The surface that the binder covers on the molybdenum ABC transporter ATP-binding protein from Hyphomicrobiales comprises a hydrophobic patch on a helix, flanked by acidic residues, together with a glycine-rich loop and the end of the chain. The binder is a helical miniprotein of 82 residues. All structures and shifts in binding described here are computed predictions, not measurements.

Target sequence: MGFIPFMQDDAADRVLETVARRLIAKGYRVEGLVQHAENVEGQCCGAVDLEDIVTGKRWQIMQALGAHARGCRLDFNALSDVAVFAEVRIRTQPDLLILNRFGKGEERGGGLRSVFEAAFVADVPILTSVKQPYLDGWQAFSGGLSEPLPADAEAVLTWSCKAIGEARRVRDVA

Starting binder: MREELKRAAEELADYFAKEKLSDEEIRAVIEEEVKEQRESGGDLEELFDVHKAAFTRAAREGKIPPEDAMPLVFILYKVVRE

The two are predicted to dock like this:
Amino acid sequence: MGFIPFMQDDAADRVLETVARRLIAKGYRVEGLVQHAENVEGQCCGAVDLEDIVTGKRWQIMQALGAHARGCRLDFNALSDVAVFAEVRIRTQPDLLILNRFGKGEERGGGLRSVFEAAFVADVPILTSVKQPYLDGWQAFSGGLSEPLPADAEAVLTWSCKAIGEARRVRDVA
Amino acid sequence: MREELKRAAEELADYFAKEKLSDEEIRAVIEEEVKEQRESGGDLEELFDVHKAAFTRAAREGKIPPEDAMPLVFILYKVVRE
């Protein structure tokens, strides 16, 4: 698995989108999710959407609690729908799965964690991003099976092609 | 030779699926498999690839829970790398 560690910027999101487009242009089958976040007047969270790279389907997964919200709430029904959708796409044996983030929900055993596990079981290479506070949870989940990548489209593209080749060899022995 | 390695890996996956082994017990079994591969002059990258495929296949076939595949492959990775 490959991951882009990040602090606060959106460079990782831009790199993931760029690499997806370039791999598709090269004829690779890329599935996965990108994240869109909007600022909401300086609340602790804003609206967050996930978008399917191939179809453009969107789900709102984060919402503010009421008009006077004191916090944010994950929409667990939307996340469940995203997970089911992604697992169906994984069964088509894509060359690469891009997952927007491994974060707090995944660290706690929820969110899209099952999608990471399903892709691993299917021998589909995974590319994701991990915010600094969740790096320890990511390390506990992925162990030595993951490689940190810079927020650089050329480096991530090179890794992606290598990972696709390695995954194809594993499928050939199975 | 590859077919023998593949059969041994599938038998090992079945053993781990049947038995409720601790991580230490799993590591010890894999260490013996790696030792045998080294002593026969076998390729450790091939051993890793074949066993990884057997473990992920066991998960796809429902023999082990999907969440257990990564921990097994991580133990395998650590032993092969050492």
């Amino acid at each position: 698995m490959g991951f882009i560690p990040f602090m606060q910027d959106d460079a990782a999101d831009r790199v993931l989108e760029t690499v997806a487009r370039r791999l598709i242009a090269k004829g690779y089958r890329v599935e996965g999710l990108v994240q869109h976040a909007e600022n909401v007047e300086g609340q602790c969270c804003g609206a967050v959407d996930l978008e399917d790279i191939v179809t453009g389907k969107r789900w709102q997964i984060m919402q503010a609690l009421g008009a006077h919200a004191r916090g944010c709430r994950l929409d667990f029904n939307a996340l469940s729908d995203v997970a089911v959708f992604a697992e169906v796409r994984i069964r088509t044996q894509p060359d690469l799965l891009i997952l927007n983030r491994f974060g707090k929900g995944e660290e706690r055993g929820g969110g899209l964690r099952s999608v990471f596990e399903a892709a691993f079981v299917a021998d589909v290479p995974i590319l994701t991003s991990v915010k600094q506070p969740y790096l320890d949870g990511w390390q506990a989940f992925s162990g030595g099976l993951s490689e940190p990548l810079p927020a650089d489209a050329e480096a991530v593209l090179t890794w992606s092609c290598k990972a696709i080749g390695e995954a194809r060899r594993v499928r050939d022995v199975a | 030779m590859r077919e023998e390695l593949k059969r041994a890996a599938e038998e090992l996956a079945d053993y781990f699926a049947k038995e409720k082994l601790s991580d230490e017990e799993i590591r010890a079994v894999i260490e013996e498999e790696v030792k045998e591969q080294r002593e026969s002059g076998g390729d450790l990258e091939e051993l890793f690839d074949v066993h990884k495929a057997a473990f992920t296949r066991a998960a796809r076939e429902g023999k082990i829970p999907p969440e257990d595949a990564m921990p097994l492959v991580f133990i395998l990775y650590k032993v092969v790398r050492e």

In the starting design, the initial baseline, binder helices 3 and 4 lie across target Phe120 and Val121. Binder Lys52 and Arg60 form salt bridges with target Asp123, while helix 4 extends over the target loop from Gly143 to Leu145.

V73L probably leaves the binder gripping the target far less tightly. The original valine, on helix 4, rests against target Phe120 and Leu145, whereas the mutant cannot be placed reliably on the target. Since both side chains are hydrophobic, shape is the likely cause: the longer leucine may not fit the same space.

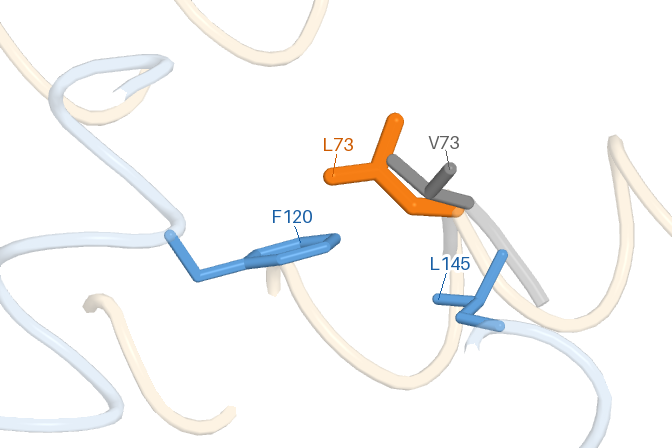
V73L beside target Phe120 and Leu145, with the old side chain in gray, the new one in orange and target residues in blue. These views use one predicted model apiece and draw its polar contacts as dashes; the text goes by what most predictions agree on, which may be fewer bonds.

With K6V and A69S together, the binder is predicted to hold the target far less firmly. Binder Lys6, on helix 1, only grazes target Val173 and Ala174, while Ala69, on helix 4, sits against target Phe120. The mutant has no convincing bound structure. A hydroxyl beside the aromatic ring could be unfavorable, but the two changes cannot be separated.

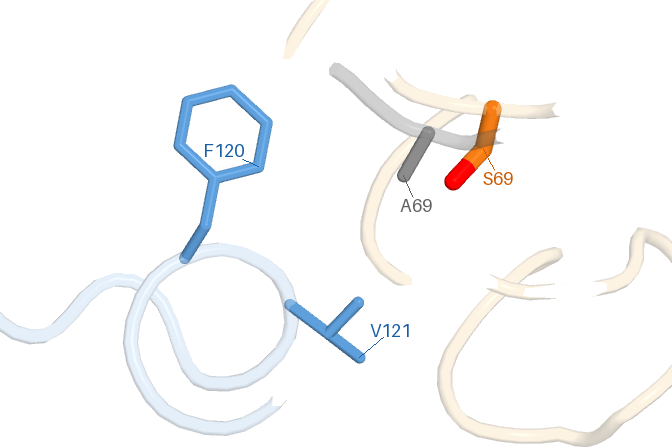
A69S near target Phe120 and Val121, with the mutant laid onto the baseline pose.

The predicted effect of E67L on binding is strongly negative. Binder Glu67, on helix 4, lies near target Glu117, so removing its charge might seem helpful, yet the mutant's placement becomes uncertain. The contacts do not explain this loss.

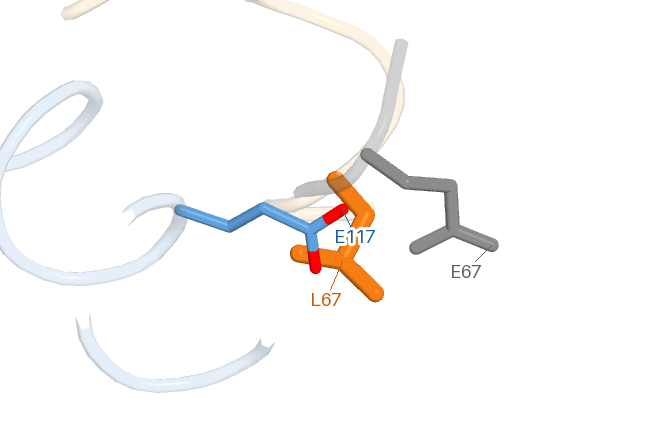
E67L shown with target Glu117.

In the model, E45Q and F74W together leave the binder binding more tightly, and this mutant becomes the baseline. On helix 3, Glu45 has no lasting partner, while Gln45 brushes target Arg169. On helix 4, tryptophan covers target Gly143, Gly144 and Leu145, as phenylalanine does. Flat rings suit the exposed backbone of glycines, but neither change can be credited alone.

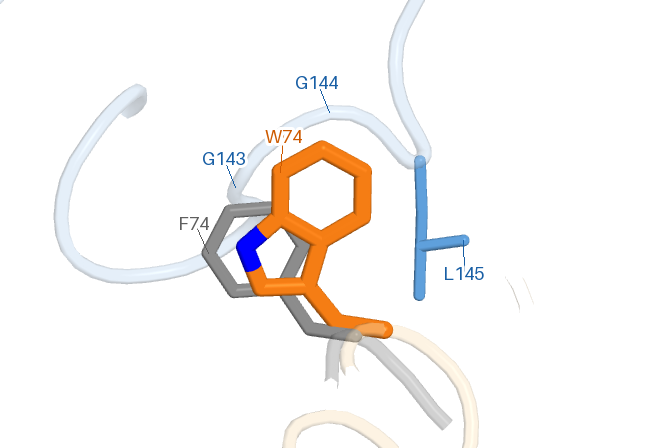
F74W against target Gly143, Gly144 and Leu145.

With R2Q, the binder is expected to hold the target about as firmly, and the baseline keeps Arg2. Either side chain on helix 1 merely skims target Val173, which suggests that the charge at this peripheral position matters little.

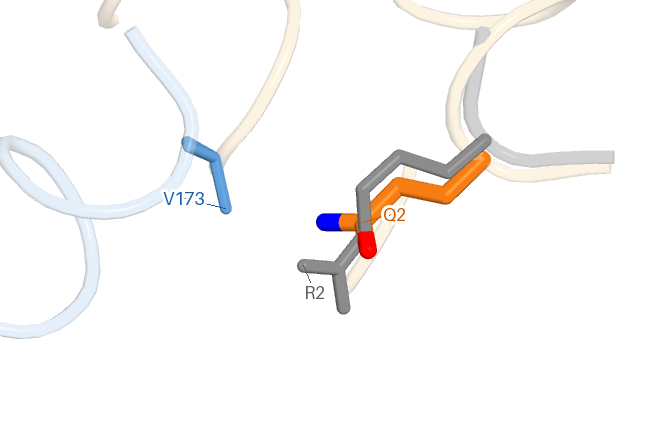
R2Q near target Val173.

The computed effect of Y77K on binding is positive, and the change is carried forward. The tyrosine on helix 4 leans on target Leu145, whereas the lysine forms a hydrogen bond to the backbone of target Gly144. A flexible side chain ending in an amine plausibly suits the loop's carbonyl oxygen better than a rigid ring does.

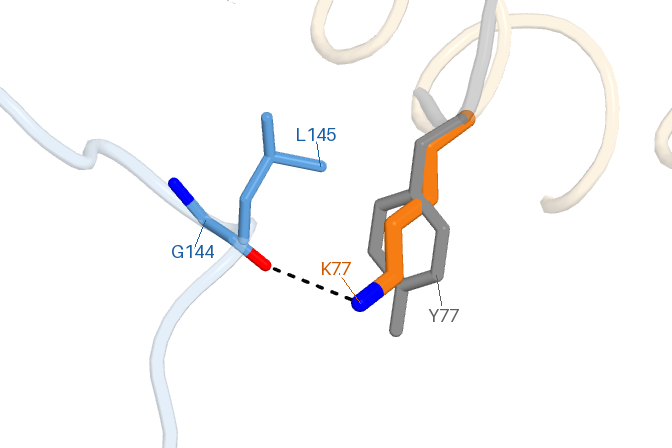
Y77K beside target Gly144 and Leu145.

T56R and M70L together probably leave the binder far more loosely bound. Binder Thr56, on helix 3, contacts target Phe120 and Val121 and hydrogen-bonds to Asp123. Binder Met70, on helix 4, nestles among target Met1, Phe120, Phe141 and Leu145. No dependable complex emerges for the mutant. Either a bulky arginine or a branched leucine could disturb this close fit.

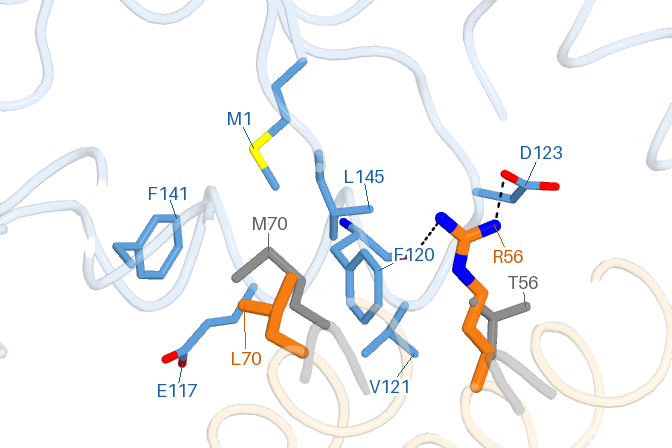
T56R and M70L among target Met1, Glu117, Phe120, Val121, Asp123, Phe141 and Leu145.

With K6I, the modelled binder holds the target more firmly, and the change joins the baseline. Where lysine only grazes the target's tail, isoleucine settles against target Val173. Binder Ala53 also trades its contact with target Ala174 for Val170 and Val173. A hydrophobic side chain seems to help seat these valines against helices 1 and 3.

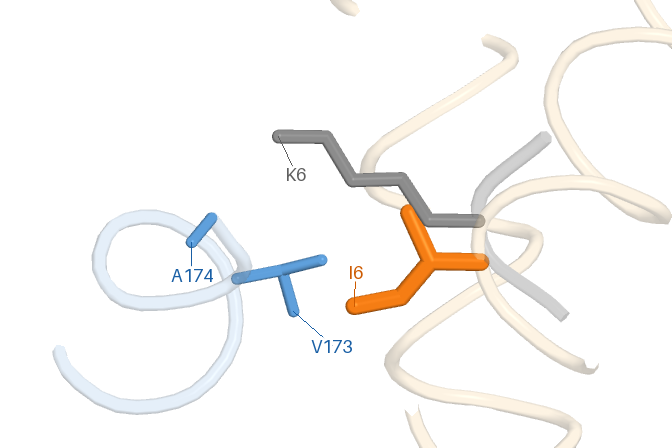
K6I with target Val173 and Ala174.

The expected effect of E67Y on binding is negative. Tyrosine removes the like-charge pairing and only brushes target Glu117, and binder Pro66 gains contact with target Val121. However, binder Lys52 and Ala69 lose their packing against target Phe120, and Lys77 loses its hydrogen bond to target Gly144. These wider losses may outweigh any relief from repulsion, and Glu67 stays.

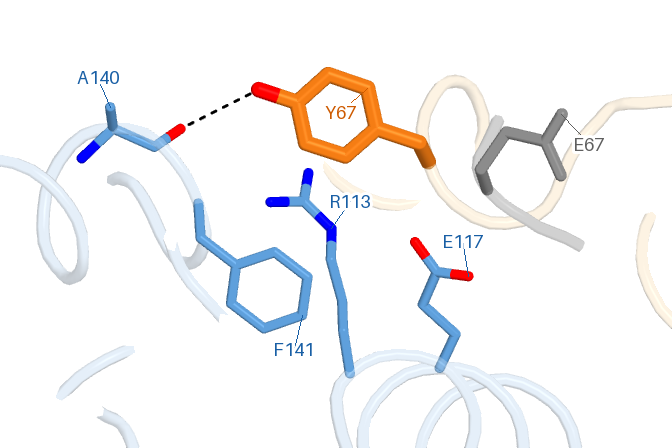
E67Y near target Arg113, Glu117, Ala140 and Phe141.

M70V is predicted to leave the binder binding less tightly. Valine still touches target Met1, Phe120 and Ser142 but gives up methionine's contacts with Phe141 and Leu145, and binder Thr56 slips off target Phe120. Although hydrophobic, valine appears too short to fill this site.

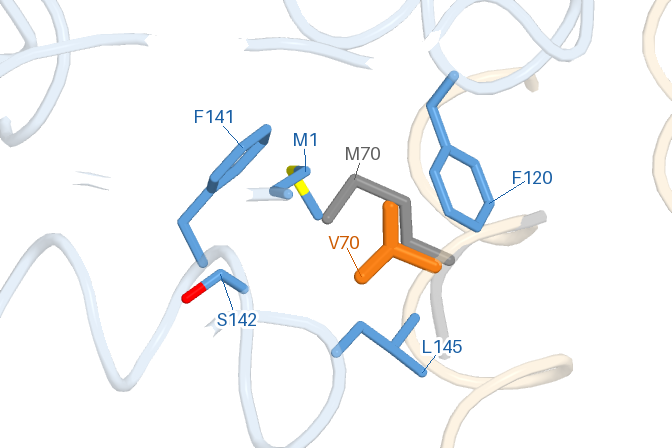
M70V among target Met1, Phe120, Phe141, Ser142 and Leu145.

With I6K and T56A, the binder is computed to hold the target far less firmly. The mutant, which has no well-defined bound position, lacks both the isoleucine that meets target Val173 and the hydroxyl that bonds to target Asp123. Reversing the favorable K6I change likely costs something, so the share due to T56A remains unknown.

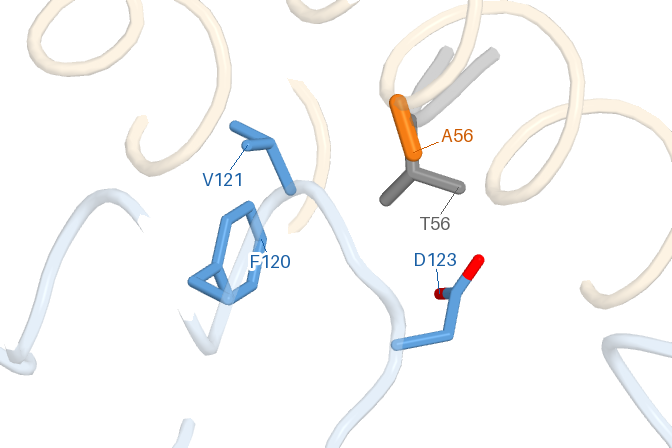
T56A beside target Phe120, Val121 and Asp123.

The modelled effect of M70E on binding is strongly negative. Methionine's contacts with target Met1, Phe120, Phe141, Ser142 and Leu145 give way to an unreliable complex. Burying a carboxylate in such nonpolar surroundings would presumably strip it of water with little compensation.

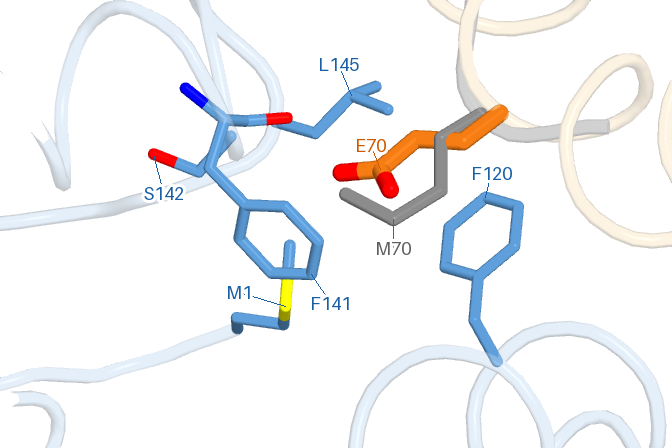
M70E laid onto the baseline pose, with target Met1, Phe120, Phe141, Ser142 and Leu145.

Together, V50R and R57Y probably leave the binder attached much less tightly. Both lie on helix 3. Val50 sits snugly against target Val173, which arginine only skims, and Tyr57 loses Arg57's light touch on target Val173 and Ala174. Binder Ile6 and Ala53 also lose their packing on the target's tail. A long, charged side chain at position 50 may disrupt this hydrophobic cluster, though R57Y could contribute.

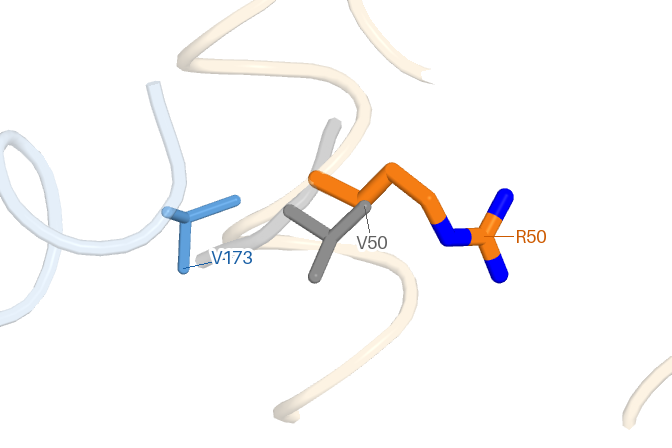
V50R next to target Val173.

With P71R, the binder is predicted to hold the target more firmly, giving a new baseline. Neither residue at this helix 4 position makes sustained contact with the target. Elsewhere, binder Asp49 comes to lie against target Arg169, and binder Pro66 against target Glu117 and Val121, while binder Ala69 and Met70 ease away from target Phe120 and Met1, respectively. The benefit seems indirect: proline lacks a backbone amide hydrogen, and replacing it may let the helix settle differently.

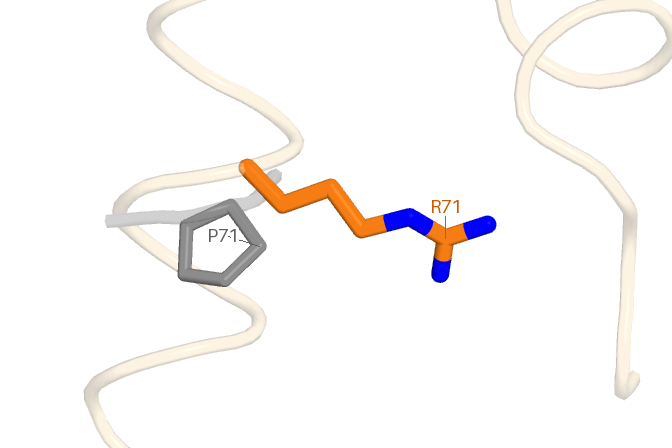
P71R, with no target residue close enough to be drawn.

The computed effect of W74F on binding is roughly neutral, so Trp74 stays. Phenylalanine retains target Gly144 and Leu145 but loses Gly143, while binder Met70 picks up target Met1 and Ser142. Either ring evidently serves in this baseline, which cautions against assigning the earlier joint gain to tryptophan.

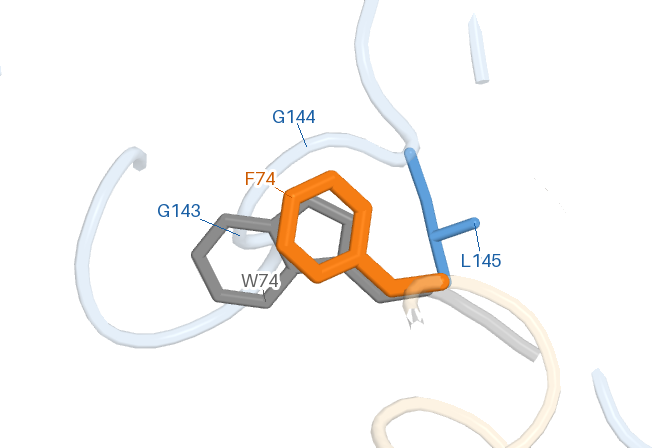
W74F against target Gly143, Gly144 and Leu145.

A69P is expected to leave the binder binding far less tightly. Alanine now only grazes target Phe120 and Val121. Proline presses on Phe120, and binder Met70 regains target Met1, but binder Gln45 and Asp49 lose their packing on target Arg169, as does binder Pro66 on target Glu117. Proline may distort helix 4 enough to shift distant parts of the interface.

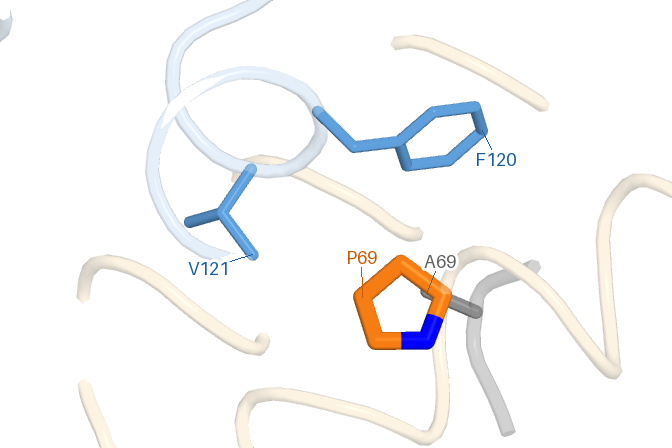
A69P beside target Phe120 and Val121.

With M70H, the modelled binder holds the target far less firmly. Methionine lies against target Phe120, Phe141 and Leu145, whereas the mutant cannot be positioned with any certainty. A rigid, polar ring is presumably a poor substitute for a flexible, nonpolar chain here.

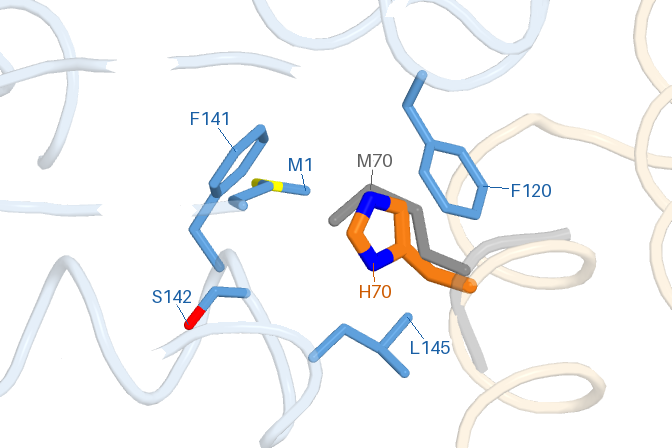
M70H among target Met1, Phe120, Phe141, Ser142 and Leu145.

The best design overall carries K6I, E45Q, P71R, F74W and Y77K. It is predicted to bind far better than the starting design, through a confidently modelled interface.

Final binder: MREELIRAAEELADYFAKEKLSDEEIRAVIEEEVKEQRESGGDLQELFDVHKAAFTRAAREGKIPPEDAMRLVWILKKVVRE

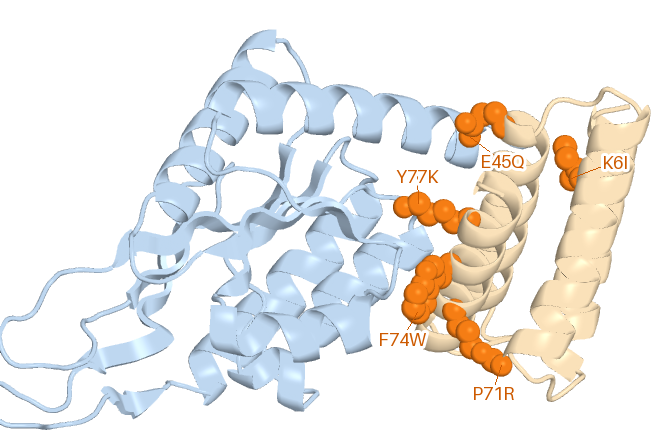
The final complex, with the target in pale blue, the binder in pale orange and side chains that differ from the start as orange spheres.

The predictions favor a binder that fits closely over target Phe120, Val121, Phe141 and Leu145, with a long, flexible methionine at binder position 70 and a compact valine at 73. Alongside, binder Thr56 and Arg60 cover target Val121 and offer target Asp123 a hydrogen bond and a salt bridge, although neither is tested alone. The target's glycine-rich loop suits an aromatic ring at binder position 74 and a lysine at 77 that reaches its backbone. Target Val170 and Val173 call for nonpolar partners, supplied by binder Ile6, Val50 and Ala53, while binder Gln45 and Asp49 meet target Arg169, the aspartate through a salt bridge.

The predictions also favor arginine over proline at binder position 71, a small alanine at 69, and glutamate at 67 despite its acidic neighbor. They argue against shorter, polar or charged replacements for Met70, leucine at 73 and proline at 69, and, less certainly, against arginine at 50 or 56.